Biochemist: The target is ATP synthase subunit F from Clostridia: MKFFLISDNTDAMIGMRLAGIEAKRVTSRDEAEKAFKEVLSAEDIGILLITAGVAELCPETVKKLKQGNRPLLVTIPDGDGNGRNRDSITEYIRDAIGIKI

The starting design is a 78-residue minibinder: SGYLERRVLIFQNILERIFDEAKGVSEYKREMMRFILKTLRRFRKKVKAIGNDEDPDLQNMVDLMITVMVETFLELLN

This is the structural model for those sequences.
Amino acid sequence: MKFFLISDNTDAMIGMRLAGIEAKRVTSRDEAEKAFKEVLSAEDIGILLITAGVAELCPETVKKLKQGNRPLLVTIPDGDGNGRNRDSITEYIRDAIGIKI
Amino acid sequence: SGYLERRVLIFQNILERIFDEAKGVSEYKREMMRFILKTLRRFRKKVKAIGNDEDPDLQNMVDLMITVMVETFLELLN
Repeated sequence: MKFFLISDNTDAMIGMRLAGIEAKRVTSRDEAEKAFKEVLSAEDIGILLITAGVAELCPETVKKLKQGNRPLLVTIPDGDGNGRNRDSITEYIRDAIGIKI
Repeated sequence: SGYLERRVLIFQNILERIFDEAKGVSEYKREMMRFILKTLRRFRKKVKAIGNDEDPDLQNMVDLMITVMVETFLELLN
């Protein structure tokens, strides 16, 4: 079992690699679709992370993967996080981060 | 002064408590939760080793990692 990141930018990759998460940079729809196929052929990837830019490149593939059970697909924030629900538990946790400084 | 490492530790402790109290979760999902906790512990150690808490890039990486790990963990509870 492991994580894998498909990313359209290097900043997300640097953070994830610090945690020991393997990542692949993609710059086009064709590269992203190839990366998805490689991930799906791997039996040890339980959690697939993608940037919002990758989700925008491959909306049909993302829709299909969200209907399945494996891998668990998670879209990570891309900068300002404009595509995320502001009332999510994630925002609650972010507000709590500064309390203990 | 270690505040980024302590920020990671706060969420690590929250997720550990949720993991310990979780009921009716399949063994596959529990294995994924254990992997998330292990990943967060490794990340915390690297943040501590870097020690440059005022670097905005490190601050952004910490926020991103916490967000991803917490969201993924909570998805497993749905």

How does it sit on the target?

Structural biologist: All the structures and binding effects here are computed predictions, not laboratory measurements. The binder mainly uses its second and third helices. On helix 2, Met32, Phe35 and Ile36 cover a patch around target Met1, Phe3 and Ile47. On helix 3, Met61, Leu64, Met65 and Val68 follow the target helix running from Ala12 to Ala19, while Glu75 and Leu76 meet target Leu72 on a strand.

Biochemist: The first step pairs T39N with V70M. Binder Thr39 touches target Phe3 and Ile21, and binder Val70 touches target Ile93. What do they do to the interaction?

Structural biologist: They are predicted to loosen it. The variant cannot be placed reliably on the target, so contacts offer no explanation.

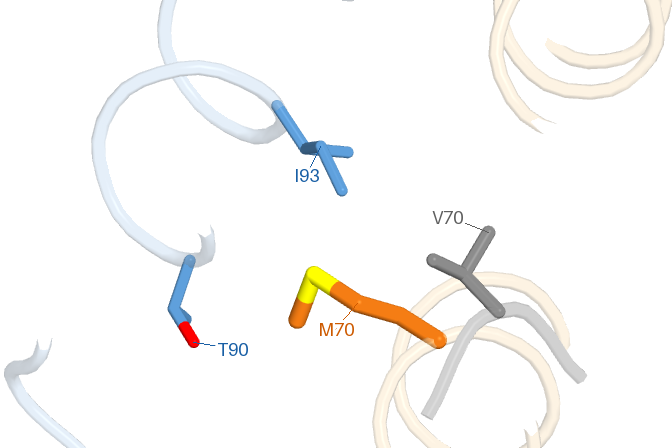
V70M near target Thr90 and Ile93, with the old side chain gray, the new one orange and target residues blue. Here and below, any dashes link polar atoms that lie close in one sampled model; the description keeps to bonds found in a majority of the models.

Biochemist: Next come R7I and Y28I. Binder Arg7 has no steady partner, while Tyr28 rests on target Met1 and Arg70. Is it correct that this variant outperforms the start?

Structural biologist: No, it is predicted to underperform. Its placement is also uncertain, and neither mutation can be blamed alone.

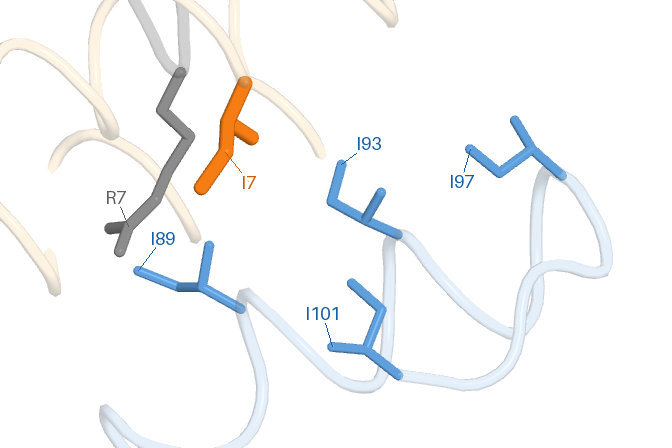
R7I with target Ile89, Ile93, Ile97 and Ile101.

Biochemist: Ile36, on helix 2, lies against target Phe3 and Ile47. After I36T, does binding go down?

Structural biologist: No, predicted binding goes up sharply, making this the current lead. Thr36 keeps only target Phe3, while binder Glu71 gains a hydrogen bond to target Tyr92 and binder Leu74 reaches target Ala96. The smaller side chain may let the helices settle differently.

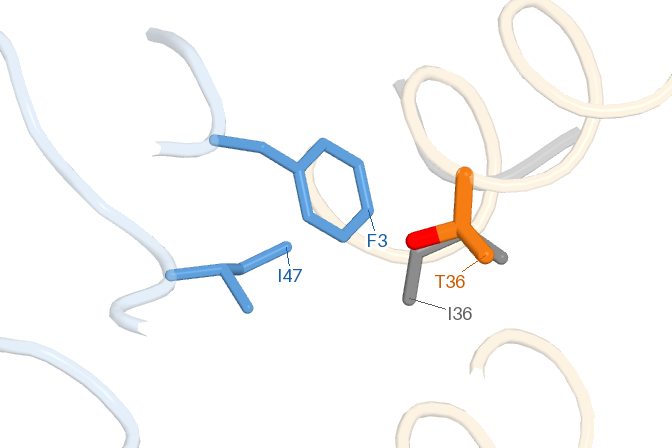
I36T beside target Phe3 and Ile47.

Biochemist: Met61, on helix 3, touches target Ile14 and Gly15. Does adding M61S enhance binding?

Structural biologist: Yes, greatly in the predictions, and it joins the current lead. Ser61 hydrogen-bonds to the backbone of target Gly15 and touches target Leu18, whose backbone now bonds to binder Lys46. Glycine leaves the target helix exposed, so a small polar residue probably allows a closer approach.

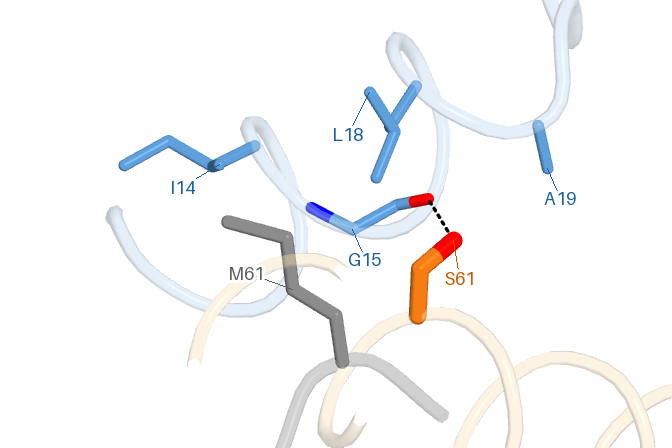
M61S with target Ile14, Gly15, Leu18 and Ala19.

Biochemist: Glu75, late in helix 3, leans on target Leu72. Tell me whether E75W leaves binding better or worse.

Structural biologist: Far worse, as modelled. Trp75 still meets target Leu72, but the hydrogen bonds from binder Lys46 and Ser61 disappear. The bulky ring may shift the whole binder.

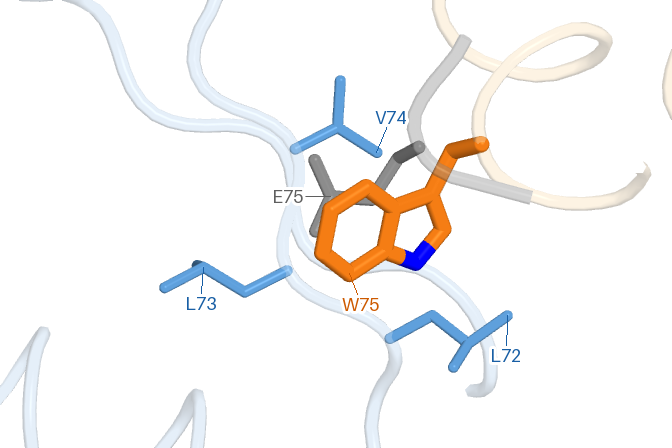
E75W beside target Leu72, Leu73 and Val74.

Biochemist: Phe43, on helix 2, covers target Ala19. Does F43G disrupt the association?

Structural biologist: Yes, the predicted association weakens. Gly43 only grazes target Leu18, and the same two hydrogen bonds go. Glycine removes a hydrophobic cover and tends to destabilize helices, and either could matter.

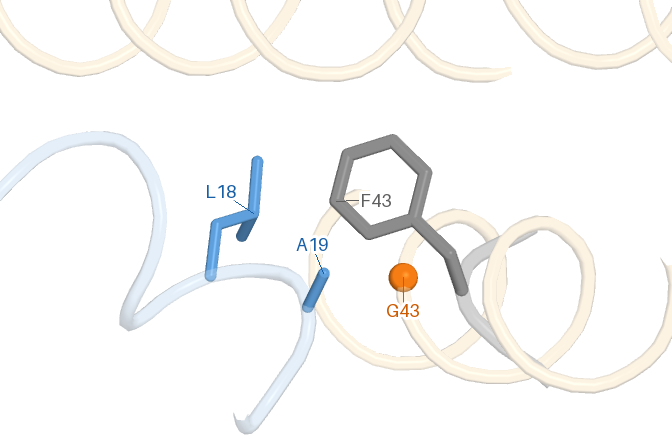
F43G beside target Leu18 and Ala19.

Biochemist: Binder Ile14, on helix 1, brushes target Ile97, and binder Leu58 touches target Leu18. Say what I14T with L58V does to the interaction.

Structural biologist: Nothing notable; the computed interaction holds, and the current lead stays. Thr14 brushes target Ile93, and Val58 still reaches target Leu18. One contact is marginal and the other is preserved, which may explain the tolerance.

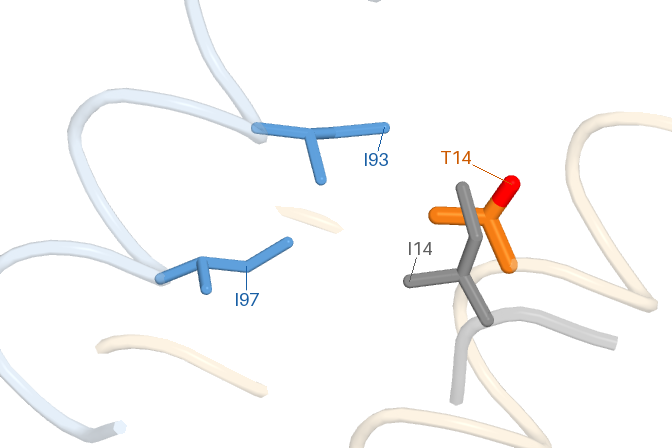
I14T near target Ile93 and Ile97.

Biochemist: Thr72, on helix 3, sits against target Ile47. Is it fair to say T72I outperforms the current lead?

Structural biologist: No, it is expected to underperform. Ile72 reaches target Phe3, Ile47 and Val74, but binder Thr36 loses target Phe3, and binder Lys46 and Ser61 lose their hydrogen bonds. Extra local packing seems to cost fit elsewhere.

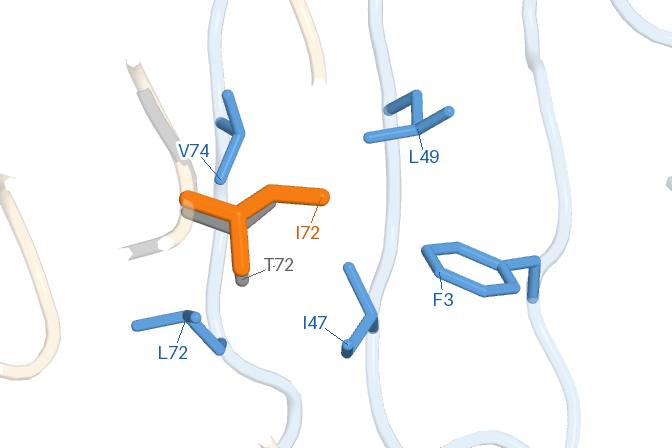
T72I among target Phe3, Ile47, Leu49, Leu72 and Val74.

Biochemist: Leu64, on helix 3, nestles against target Ala12, Gly15 and Met16. Does binding drop after L64E?

Structural biologist: Yes, predicted binding drops. Glu64 touches target Ala12, Met16 and Ile76, and binder Ser61 comes away from target Gly15. Burying a charge among these nonpolar groups is probably costly.

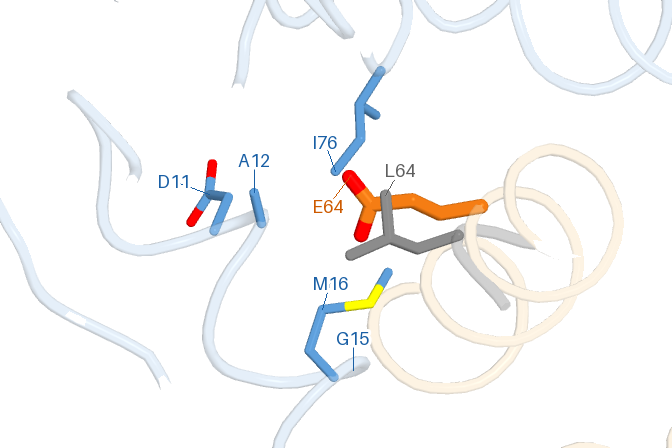
L64E with target Asp11, Ala12, Gly15, Met16 and Ile76.

Biochemist: On helix 3, Gln59 has no lasting contact and Val70 meets target Ile93. Does Q59V with V70A enhance binding?

Structural biologist: No, modelled binding is unaltered, and neither is kept. Val59 stays out of contact and Ala70 still reaches target Ile93, so the interface apparently changes little.

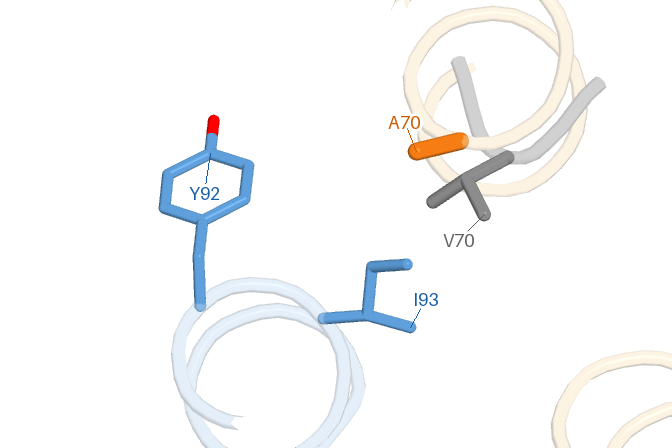
V70A beside target Tyr92 and Ile93.

Biochemist: E75D shortens the binder glutamate that rests on target Leu72. Is binding better or worse?

Structural biologist: Worse, by prediction. Asp75 only skims target Leu72, Leu73 and Val74. The charge is the same, which suggests that glutamate's reach matters.

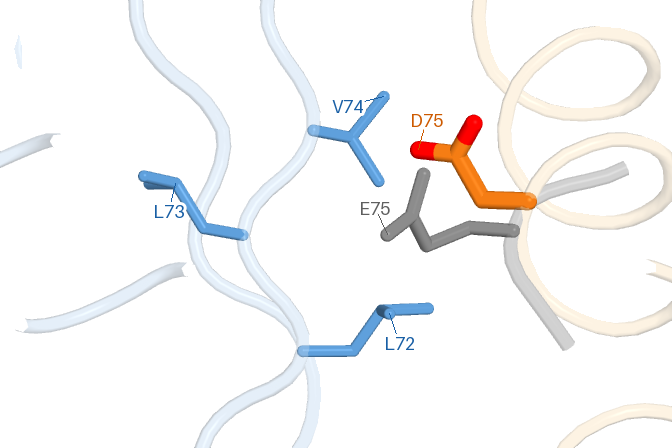
E75D beside target Leu72, Leu73 and Val74.

Biochemist: Asn60, on helix 3, hydrogen-bonds to the backbone of target Asp11. Does N60R disrupt the association?

Structural biologist: No, the computed association is unaffected, and Asn60 stays. Arg60 forms a salt bridge with target Asp11, so one polar contact may simply replace another of similar worth.

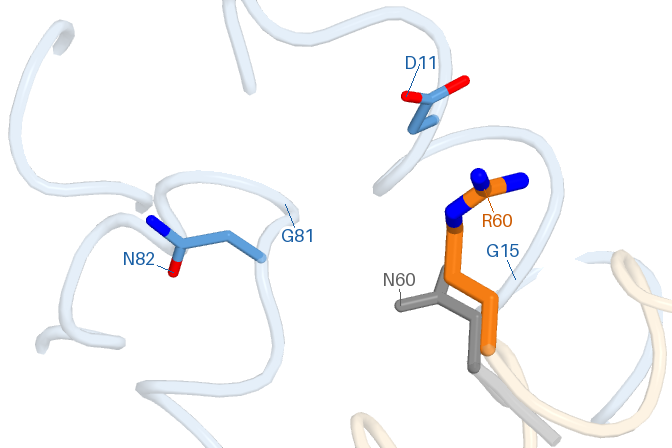
N60R with target Asp11, Gly15, Gly81 and Asn82.

Biochemist: Binder Arg7 now lies near the like-charged target Arg86, and binder Phe35 spans target Met1, Lys2, Phe3 and Ile47. What do R7D and F35I together do to the interaction?

Structural biologist: It is predicted to hold steady, so neither is carried forward. Asp7 makes a salt bridge with target Arg86, while Ile35 keeps only target Met1 and Phe3. A gain may offset a loss, but the pair cannot show that.

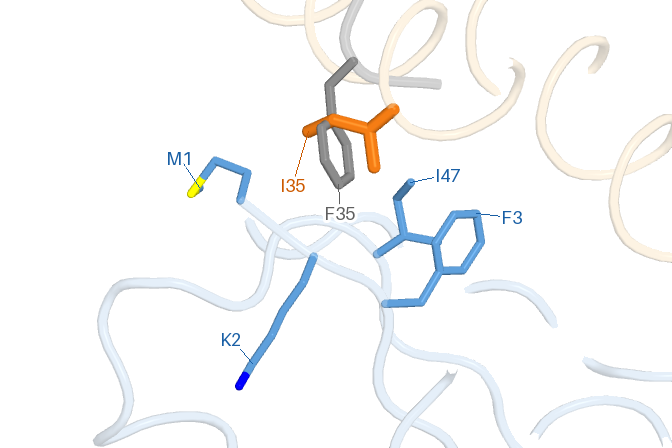
F35I with target Met1, Lys2, Phe3 and Ile47.

Biochemist: T72V replaces the binder threonine next to target Ile47. Would it be correct to say it beats the current lead?

Structural biologist: No, it falls short in the predictions. Val72 keeps target Ile47 and adds target Val74. Valine is about threonine's size, so this result and the isoleucine one hint that the hydroxyl matters, though no hydrogen bond is evident for it.

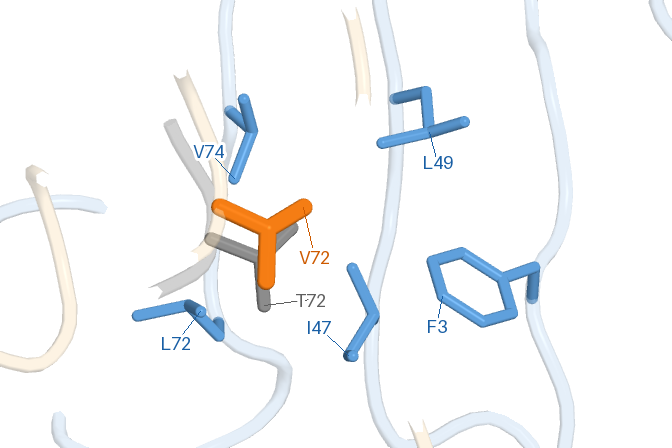
T72V among target Phe3, Ile47, Leu49, Leu72 and Val74.

Biochemist: Binder Met32 touches target Met1, Ile47 and Leu72, and binder Val70 touches target Ile93. After M32L with V70R, does binding go down?

Structural biologist: No, predicted binding goes up, and this becomes the current lead. Leu32 fits against target Met1, Gly46 and Ile47, while binder Arg70 stretches across target Ile89 and Ile93, presumably using its long hydrocarbon stem. Either mutation, or both, could be responsible.

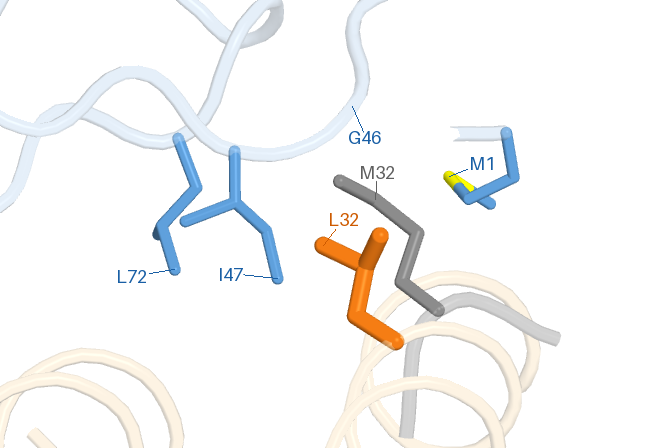
M32L with target Met1, Gly46, Ile47 and Leu72.

Biochemist: Binder Glu75 now contacts target Leu72 and Val74. Does E75Y enhance binding?

Structural biologist: No, it greatly reduces modelled binding. Tyr75 retains only target Leu72, and binder Thr72 loses target Ile47. As with tryptophan, a large ring seems to fit poorly against this strand.

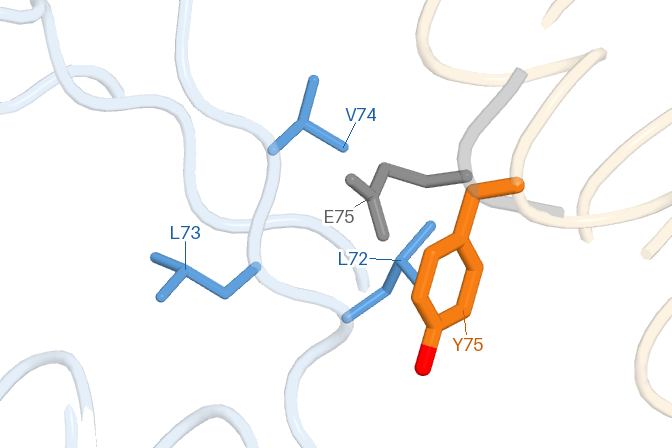
E75Y beside target Leu72, Leu73 and Val74.

Biochemist: Binder Arg17 has no stable contact, and Tyr28 lies against target Arg70. Tell me whether R17I with Y28Q makes binding better or worse.

Structural biologist: Worse, the predictions say. Neither new residue holds on to the target. Losing the tyrosine's packing is a plausible cause, although an effect of R17I cannot be excluded.

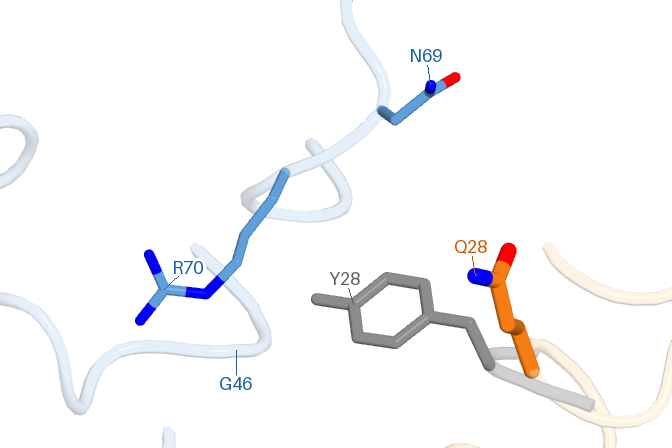
Y28Q near target Gly46, Asn69 and Arg70.

Biochemist: E75I removes the charge from the binder residue facing target Leu72 and Val74. Does it disrupt the association?

Structural biologist: No, the predicted association is about the same, and Glu75 stays. Ile75 keeps both contacts, suggesting that this position depends on fit more than charge.

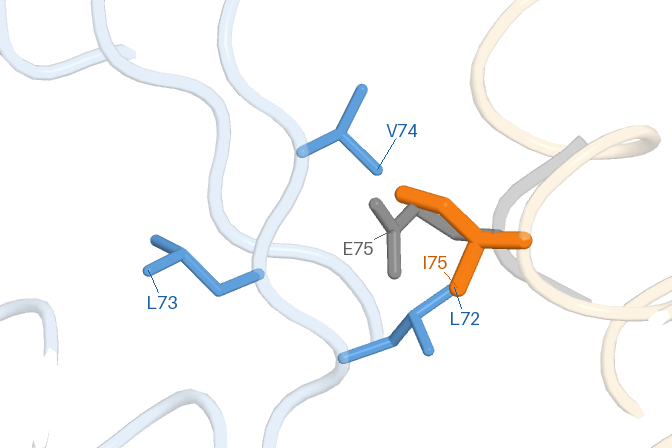
E75I beside target Leu72, Leu73 and Val74.

Biochemist: Which design ranks highest overall?

Structural biologist: The one carrying M32L, I36T, M61S and V70R, which is predicted to bind far better than the start, with a confidently modelled interface: SGYLERRVLIFQNILERIFDEAKGVSEYKRELMRFTLKTLRRFRKKVKAIGNDEDPDLQNSVDLMITVMRETFLELLN

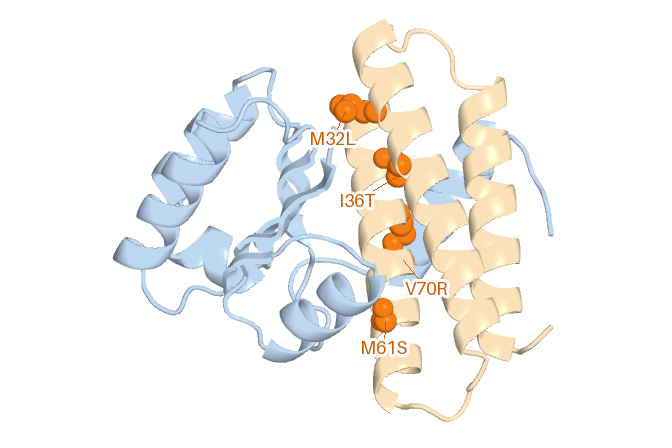
The final complex, with the target pale blue, the binder pale orange and the side chains that differ from the start as orange spheres.

Biochemist: So what does this target want from a binder?

Structural biologist: The predictions favor a largely hydrophobic face on two helices. Binder Leu32 and Phe35 cover the patch around target Met1, Phe3 and Ile47, while binder Phe43, Leu64, Met65 and Val68 cover the target helix bearing Met16 and Ala19. Binder Tyr28 rests on target Arg70, and the binder's own Arg70 and Leu74 meet target Ile89 and Ile93.

Within that face, they favor small polar residues at three binder positions: threonine at 36 by target Phe3, serine at 61 bonding to the backbone of target Gly15, and threonine at 72 by target Ile47. Position 75 suits a medium-sized side chain, glutamate or isoleucine, that reaches target Leu72 and Val74.

They disfavor large aromatics or aspartate at binder position 75, glycine at 43, glutamate at 64, and valine or isoleucine at 72. An added salt bridge or hydrophobic contact does not by itself improve predicted binding, so each mutation is best judged by how the whole interface sits afterwards.